Scientist: The target is the mRNA interferase RelE/StbE from Nitrosomonas: MTYSVSIKQSALKSLKNIAHEDRLRIIAAIDQLKVSPTAGGVLKGEYSGLRRIRIGSYRVVYEIHDKKLTVLVIRIGHRREIYRRI

The starting nanobody, numbered sequentially along its chain, is: EVQLQASGGGFVQPGGSLRLSCAASGAISGVLAMGWFRQAPGKEREFVSAILLSSSGRHYYADSVKGRFTISRDNSKNTVYLQMNSLRAEDTATYYCAWVSADGPDDFFLYWGQGTQVTVSS

The predicted pose of the binder on its target:
């Protein structure tokens, strides 16, 4: 069973501002969520219900919509900035 | 260790074609994506093209090469190709392939090959 991946517009903008070398790793990691949606660790507190994967100094924050078999990527950014606001 | 070998460079006239290949060997434990980058003397390395090796098969191209370059992969040989058509003088550069694989859920690594020279001269 394979999930589809959707990316919020704001996350796409952040991704386009990342150097292509890092962008390629991030895109590959996001694509793997199609077959391993629960690979990312669960976040807590005000980010409850979200998960994240790490790619070097970058993070991808996402949520899983099981009813639609969809992973929604919410935020992409540097680890120092990713948790300021969702 | 992963070794990447880029080949197929050469000297060609404007309007000509070349096909680059990048062969991966060594301890590759799952290939997720591949990309081509290029660098001309005195310039920063720039992105050329990338391909995701999942079922989606998505391709990406720099605007400067769209419609002229095609990225592809031969799954039976762990080799990716860059078909370069309608070559221009500004395509002159050393071309590098890069390869992404995972070594765990949070460990995504980029490997670089040796460069191959492409020279387009009238």
């Amino acid at each position: 069973m394979t999930y589809s991946v959707s990316i919020k517009q704001s996350a796409l903008k952040s991704l386009k501002n990342i150097a292509h070398e890092d962008r390629l790793r991030i895109i590959a990691a996001i694509d793997q969520l199609k077959v391993s949606p629960t690979a990312g660790g669960v976040l807590k507190g005000e980010y409850s219900g979200l998960r994240r994967i790490r790619i070097g100094s970058y993070r991808v924050v996402y949520e899983i919509h099981d009813k639609k078999l969809t992973v929604l990527v919410i935020r992409i950014g540097h680890r120092r900035e990713i948790y300021r606001r969702i | 260790e992963v070794q990447l070998q880029a080949s197929g460079g050469g000297f060609v006239q404007p309007g000509g074609s070349l096909r680059l290949s990048c062969a991966a060997s060594g301890a590759i434990s799952g290939v997720l994506a591949m990309g081509w980058f290029r660098q001309a003397p005195g310039k920063e390395r720039e992105f050329v093209s990338a391909i995701l090796l999942s079922s989606s098969g998505r391709h990406y191209y720099a605007d400067s090469v769209k419609g002229r370059f095609t990225i592809s992969r031969d799954n039976s040989k762990n080799t990716v190709y860059l078909q370069m058509n309608s070559l221009r003088a500004e395509d002159t550069a050393t071309y590098y392939c890069a390869w992404v694989s995972a070594d765990g859920p949070d460990d995504f690594f980029l490997y670089w090959g040796q460069g191959t020279q492409v020279t387009v001269s009238s």

Colleague: All structures and binding outcomes here are computer predictions, not measurements.

Scientist: Does p.Asp106Glu move predicted binding up, down or neither?

Colleague: Neither. In the binder's CDR3, Asp106 rests against the target's Arg54. The longer glutamate forms salt bridges with both Arg54 and Arg52, but exposed charge pairs compete with water and may gain little. The starting design remains the reference.

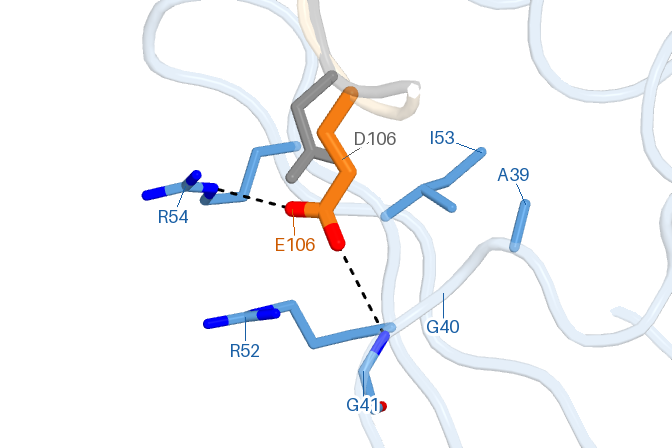
The p.Asp106Glu swap near the target's Arg52 and Arg54, with the old side chain gray, the new one orange and target residues blue. Each close-up shows one of several predicted models, with close polar atoms joined by dashes; some don't hold up in repeat predictions, and the text doesn't count them.

Scientist: Would p.Leu52Trp+p.Asp106Tyr outcompete the reference?

Colleague: No, it would plausibly lose by a wide margin. CDR2's Leu52 lies against the target's Ile27, Ala28 and Asp31, and the binder's Asp106 against the target's Arg54. With aromatics at both positions, no reliable binding arrangement emerges, and this variant cannot separate their effects.

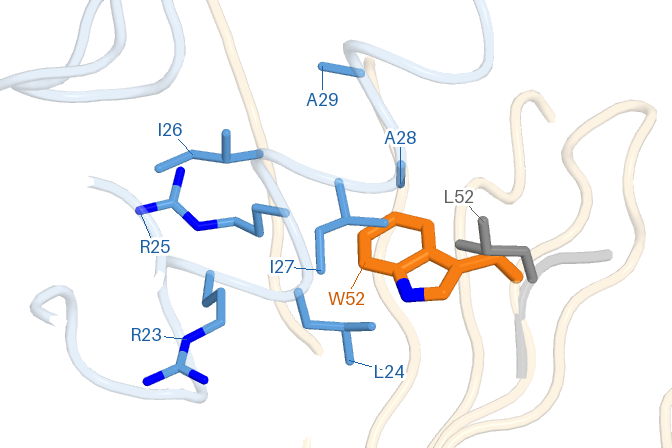
The p.Leu52Trp swap near the target's Ile27 and Ala28, with the variant overlaid on the earlier pose.

Scientist: How would you classify the effect of p.Leu52Trp alone?

Colleague: Predicted binding is greatly decreased, again without a dependable pose. Tryptophan is enough to do the damage, probably because its double ring cannot fit where leucine meets the target helix.

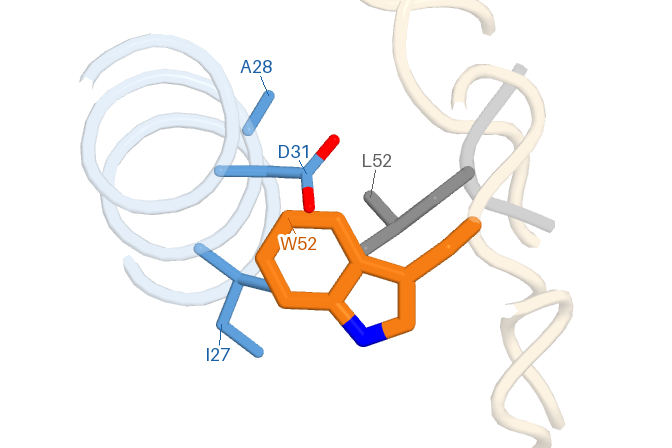
The p.Leu52Trp swap beside the target's Ile27, Ala28 and Asp31.

Scientist: Up, down or flat for p.Ser54Pro?

Colleague: Down, in the prediction. CDR2's Ser54 hydrogen-bonds to the target's Asp31, while proline makes no lasting contact. It has neither a hydroxyl nor a backbone NH to offer the carboxylate, which likely explains the loss.

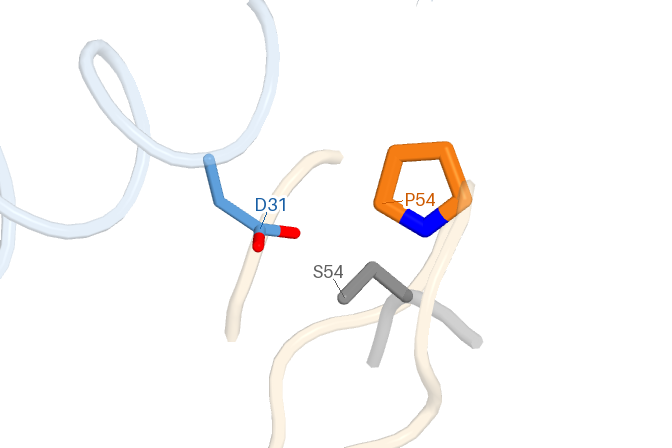
The p.Ser54Pro swap beside the target's Asp31.

Scientist: Would p.Asp106Thr+p.Phe109Tyr beat the reference?

Colleague: No, it is expected to lose. In CDR3, Thr106 only grazes the target's Arg54 and Ile55, where aspartate sat against Arg54. The binder's residue 109 just brushes the target's Arg25 with either ring. Losing an acid beside arginine may matter, but neither swap is isolated.

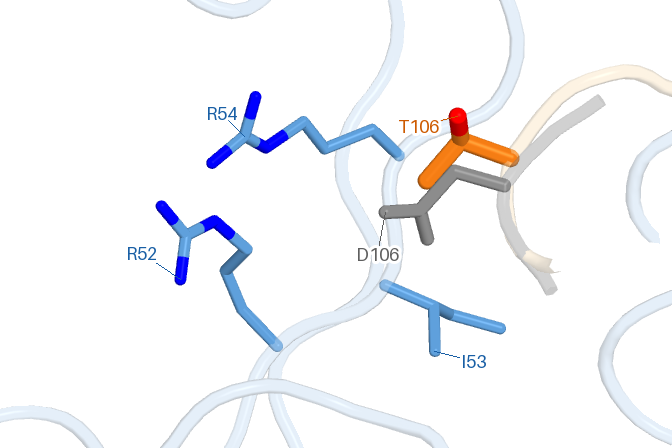
The p.Asp106Thr swap near the target's Arg52, Ile53 and Arg54.

Scientist: Is binding increased, decreased or unchanged with p.Arg58Leu?

Colleague: Increased, as modelled. CDR2's Arg58 has no consistent partner, whereas leucine lightly touches the target's Ile27. That contact alone seems too small to explain it; removing a flexible, charged side chain near a hydrophobic patch may help too. This variant becomes the reference.

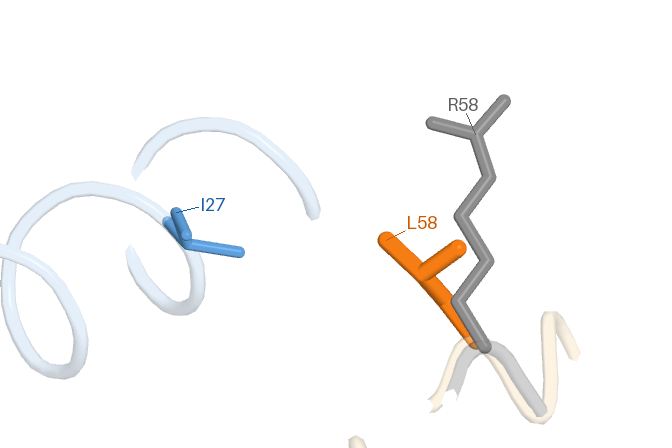
The p.Arg58Leu swap beside the target's Ile27.

Scientist: Which way does p.Leu110Ser move binding?

Colleague: Far down, by prediction. CDR3's Leu110 leans on the target's Glu21 and Arg25, and with serine the complex has no trustworthy pose. Those charged residues have carbon-rich stems, which a small polar side chain probably cannot cover.

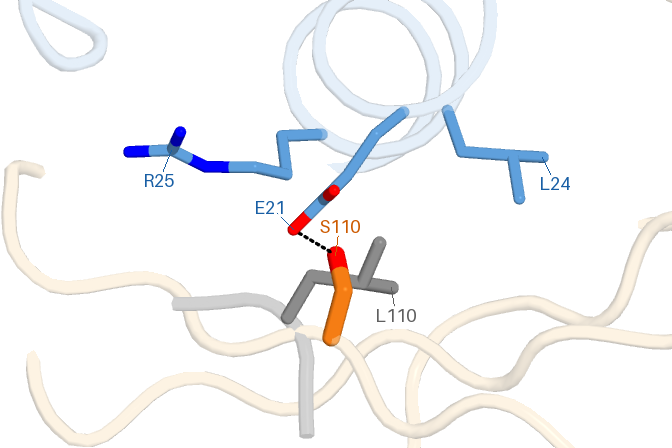
The p.Leu110Ser swap near the target's Glu21, Leu24 and Arg25.

Scientist: Would p.Ala50Gln outcompete the reference?

Colleague: No, it is predicted to fall far behind. CDR2's Ala50 touches the target's Leu24. Glutamine keeps that contact and hydrogen-bonds to Leu24's backbone, while the binder's Phe37 also reaches Leu24. Despite the additions, burying an amide in hydrophobic surroundings may cost more than the bond repays.

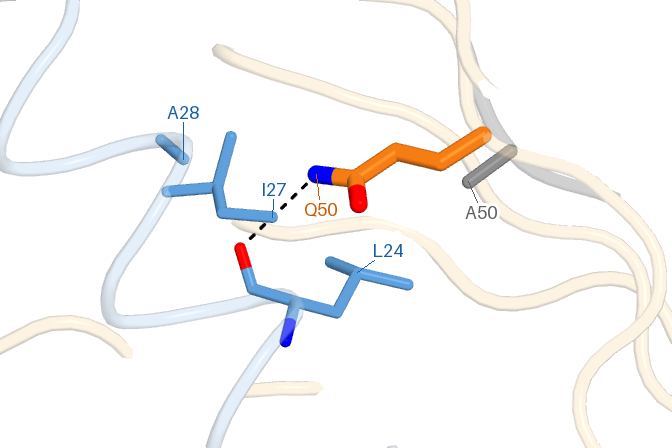
The p.Ala50Gln swap near the target's Leu24, Ile27 and Ala28.

Scientist: How would you classify p.Val100Gln?

Colleague: Computed binding is sharply decreased. CDR3's Val100 nestles against the target's Leu24, Arg25 and Ala28, and glutamine leaves no convincing docked structure. A longer, polar side chain seems ill suited to that mostly nonpolar spot.

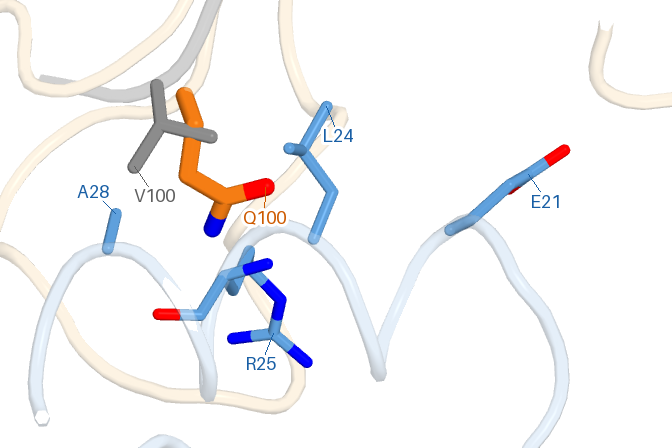
The p.Val100Gln swap near the target's Leu24, Arg25 and Ala28, with the variant overlaid on the earlier pose.

Scientist: Up, down or flat for p.Ala50Tyr?

Colleague: Predicted down, though less steeply than with glutamine. Tyrosine keeps alanine's contact with the target's Leu24 and adds Ile27, but the binder's framework Tyr60 loses Ile27. The ring may suit these hydrophobic neighbours better than an amide while still crowding them.

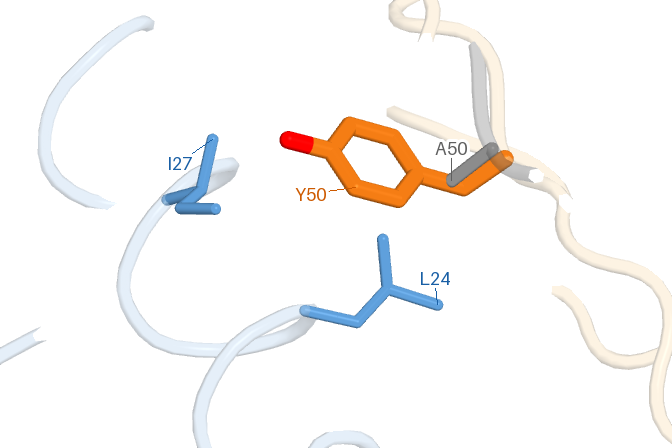
The p.Ala50Tyr swap beside the target's Leu24 and Ile27.

Scientist: Would p.Leu52Gly win against the reference?

Colleague: Yes, plausibly by a wide margin. Glycine gives up leucine's contacts with the target's Ile27 and Ala28 and only skims Asp31. The binder's Ala33, Phe37 and Glu46 gain contacts with the target's Ala28, Leu24 and His20, respectively, while binder Ala50 loses target Leu24 and binder Val100 loses target Arg25. Taken with the tryptophan result, this suggests that bulk at 52 keeps the helix from settling against the nanobody. This is the new reference.

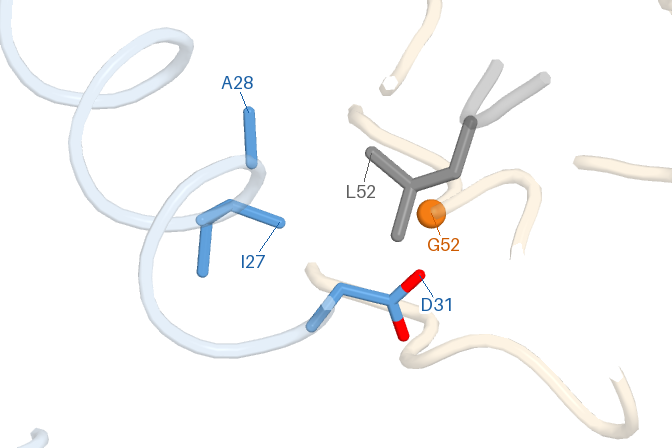
The p.Leu52Gly swap beside the target's Ile27, Ala28 and Asp31.

Scientist: Is binding increased, decreased or unchanged with p.Gly35Asp+p.Phe108Tyr?

Colleague: Greatly decreased in the model, and the binder docks differently. CDR1's Gly35 grazes the target's Leu24, whereas aspartate hydrogen-bonds to the target's Gln32. CDR3's Phe108 makes a backbone hydrogen bond to the target's Arg25 and lies against Arg25, Ala29 and Ile55; tyrosine instead meets Ala28, Ala29 and Gln32. Either the charge or the hydroxyl could be upsetting the fit.

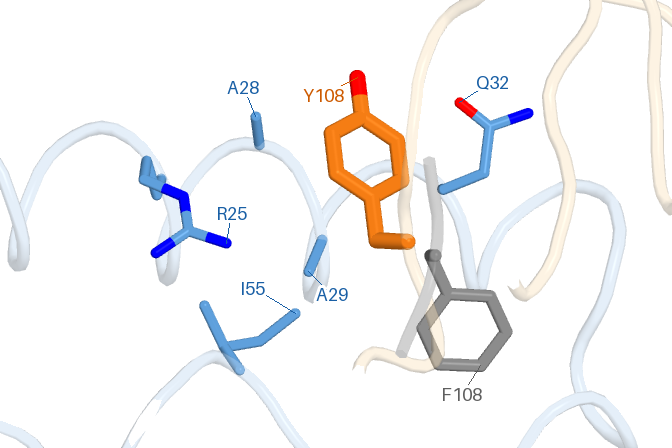
The p.Phe108Tyr swap near the target's Arg25, Ala29, Gln32 and Ile55, with the old binder overlaid on the new pose.

Scientist: Which way does binding go with p.Ala33Phe?

Colleague: Steeply down, the prediction says. CDR1's Ala33 sits against the target's Ala28, and phenylalanine yields no reliable pose. Two alanines in contact imply a close approach, probably with no room for a ring.

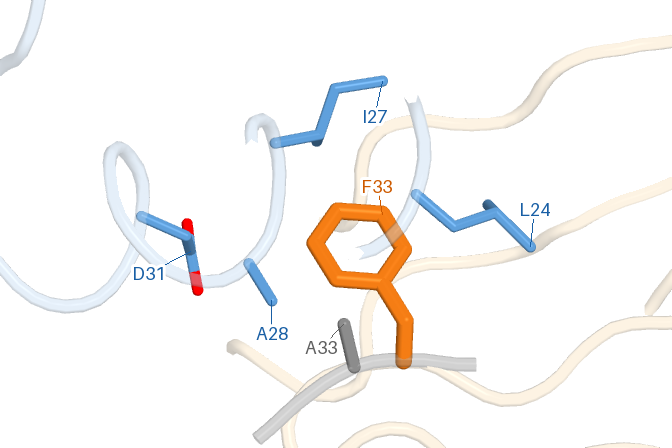
The p.Ala33Phe swap near the target's Leu24, Ile27, Ala28 and Asp31.

Scientist: Would p.Gly57Thr+p.Phe108Met outcompete the reference?

Colleague: No, it is expected to lose heavily. CDR2's Gly57 brushes the target's Asp31 and Lys34, and threonine hydrogen-bonds to Lys34. Nearby, the binder's Ser55 gains a bond to that lysine, but its Ser56 and Leu58 lose backbone bonds to the target. In CDR3, Met108 keeps phenylalanine's contacts with the target's Arg25 and Ala29 but misses Ile55. The lost ring or the rearranged CDR2 could be responsible.

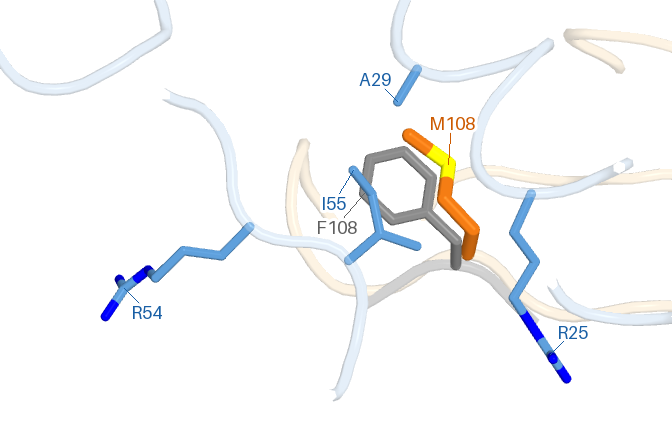
The p.Phe108Met swap near the target's Arg25, Ala29 and Ile55.

Scientist: How would you classify p.Leu32Gly+p.Leu110Ile?

Colleague: Predicted binding is increased. CDR1's Leu32 touches the target's Gln32, while glycine makes a backbone hydrogen bond to the target's Asp31. The binder's Val31 now meets the target's Gln32 and Val35, and its Ala33 reaches Ile27, although its Leu58 loses the target's Ile30 and Asp31. In CDR3, Ile110 still covers the target's Glu21 and Arg25 but drops Leu24. Glycine may let CDR1 approach more closely, though neither swap can claim the gain alone. Both go into the reference.

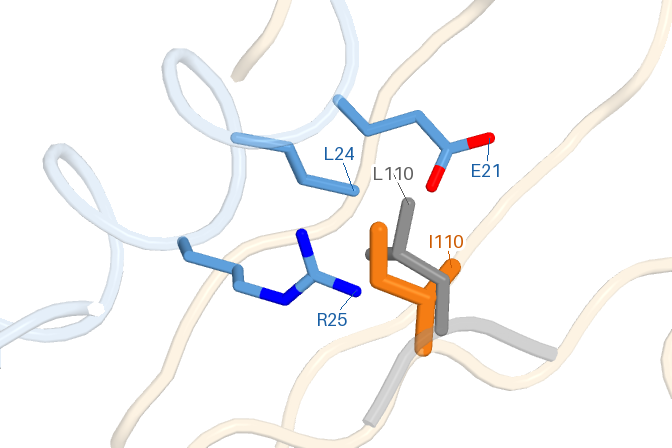
The p.Leu110Ile swap near the target's Glu21, Leu24 and Arg25.

Scientist: Up, down or flat for p.Gly35Phe?

Colleague: Far down, as computed. The binder's Gly35 lies just within reach of the target's Leu24, and phenylalanine leaves no credible pose. As in the variant carrying aspartate here, a side chain may be intruding on space the helix needs.

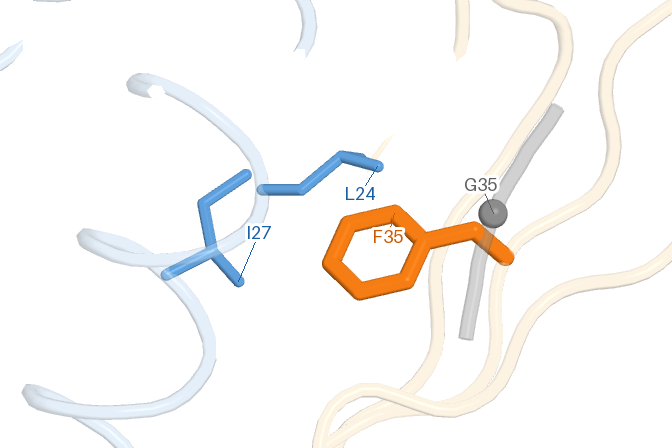
The p.Gly35Phe swap near the target's Leu24 and Ile27.

Scientist: Would p.Leu58Ile beat the reference?

Colleague: Plausibly not; they look evenly matched. Both side chains rest on the target's Ile27, so this CDR2 position seems to accept either branching pattern. Leucine stays.

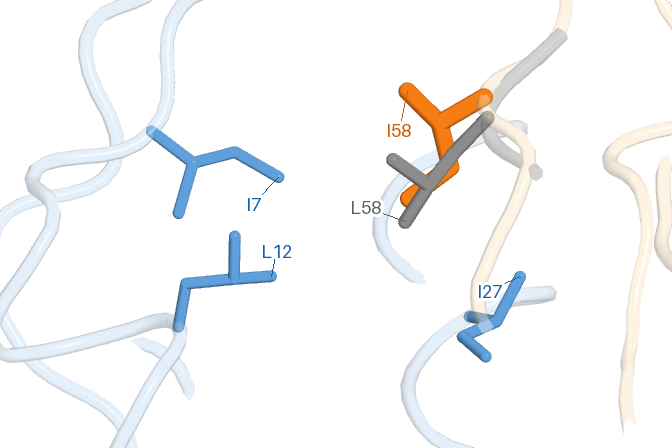
The p.Leu58Ile swap near the target's Ile7, Leu12 and Ile27.

Scientist: Is binding increased, decreased or unchanged with p.Gly57Gln?

Colleague: Essentially unchanged in the prediction. Glycine skims the target's Asp31 and Lys34, while glutamine finds no regular partner. The binder's Ser55 and Ser56 lose backbone bonds to the target's Lys34 and its Phe47 loses Ile27, but its Ser54 and Ser55 gain bonds to the target's Asp31. The changes seem to cancel, and glycine stays.

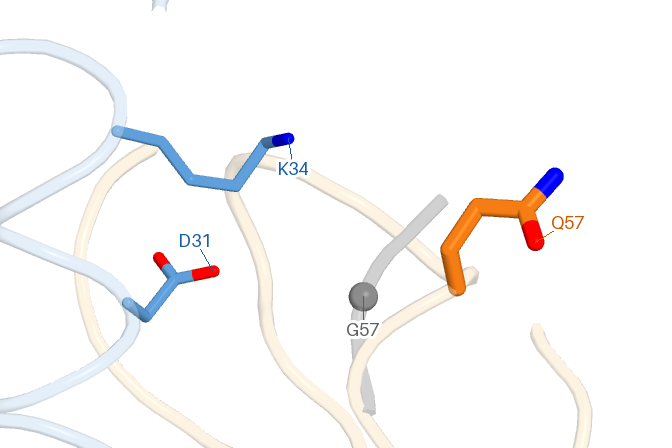
The p.Gly57Gln swap near the target's Asp31 and Lys34.

Scientist: Which design is best overall?

Colleague: The one carrying p.Leu32Gly+p.Leu52Gly+p.Arg58Leu+p.Leu110Ile. It is predicted to bind far better than the start, with a confidently modelled interface. Its sequence is: EVQLQASGGGFVQPGGSLRLSCAASGAISGVGAMGWFRQAPGKEREFVSAIGLSSSGLHYYADSVKGRFTISRDNSKNTVYLQMNSLRAEDTATYYCAWVSADGPDDFFIYWGQGTQVTVSS

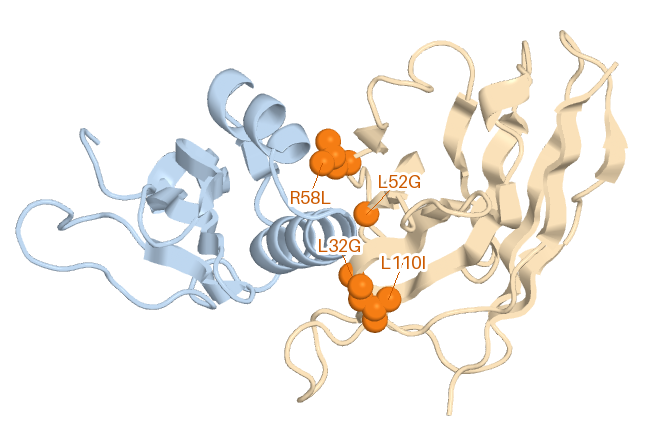
The whole final complex, with the target pale blue, the binder pale orange and side chains that differ from the start as orange spheres.

Scientist: So what does this target want from a binder?

Colleague: The predictions favor a close fit along its helix from His20 to Val35. The binder's Phe37, Phe47, Tyr60 and Val100 cover the hydrophobic patch formed by the target's Leu24, Ile27 and Ala28, helped by leucine or isoleucine at binder position 58. The binder's Phe108 reaches from that helix to the target's strand residues Ile53 and Ile55, and a branched hydrophobic residue at binder position 110 covers the stems of the target's Glu21 and Arg25.

Where the helix comes closest, they favor small binder residues: glycine at 35 and 52, alanine at 33 and 50, and possibly glycine at 32. Polar contacts surround this core. The binder's Gly32 and its CDR2 stretch from Leu53 to Ser56 hydrogen-bond to the target's Asp31 and Lys34, largely through backbone, while binder Arg45 and Asp63 form salt bridges with target Glu21 and Lys16.

The predictions argue against aromatic rings at binder positions 33, 35, 50 and 52, glutamine at 50 or 100, serine at 110 and proline at 54. Phe108 is safest kept, although its replacements appear only in pairs. An added hydrogen bond or salt bridge does not by itself improve predicted binding, and the largest gain comes from removing a side chain.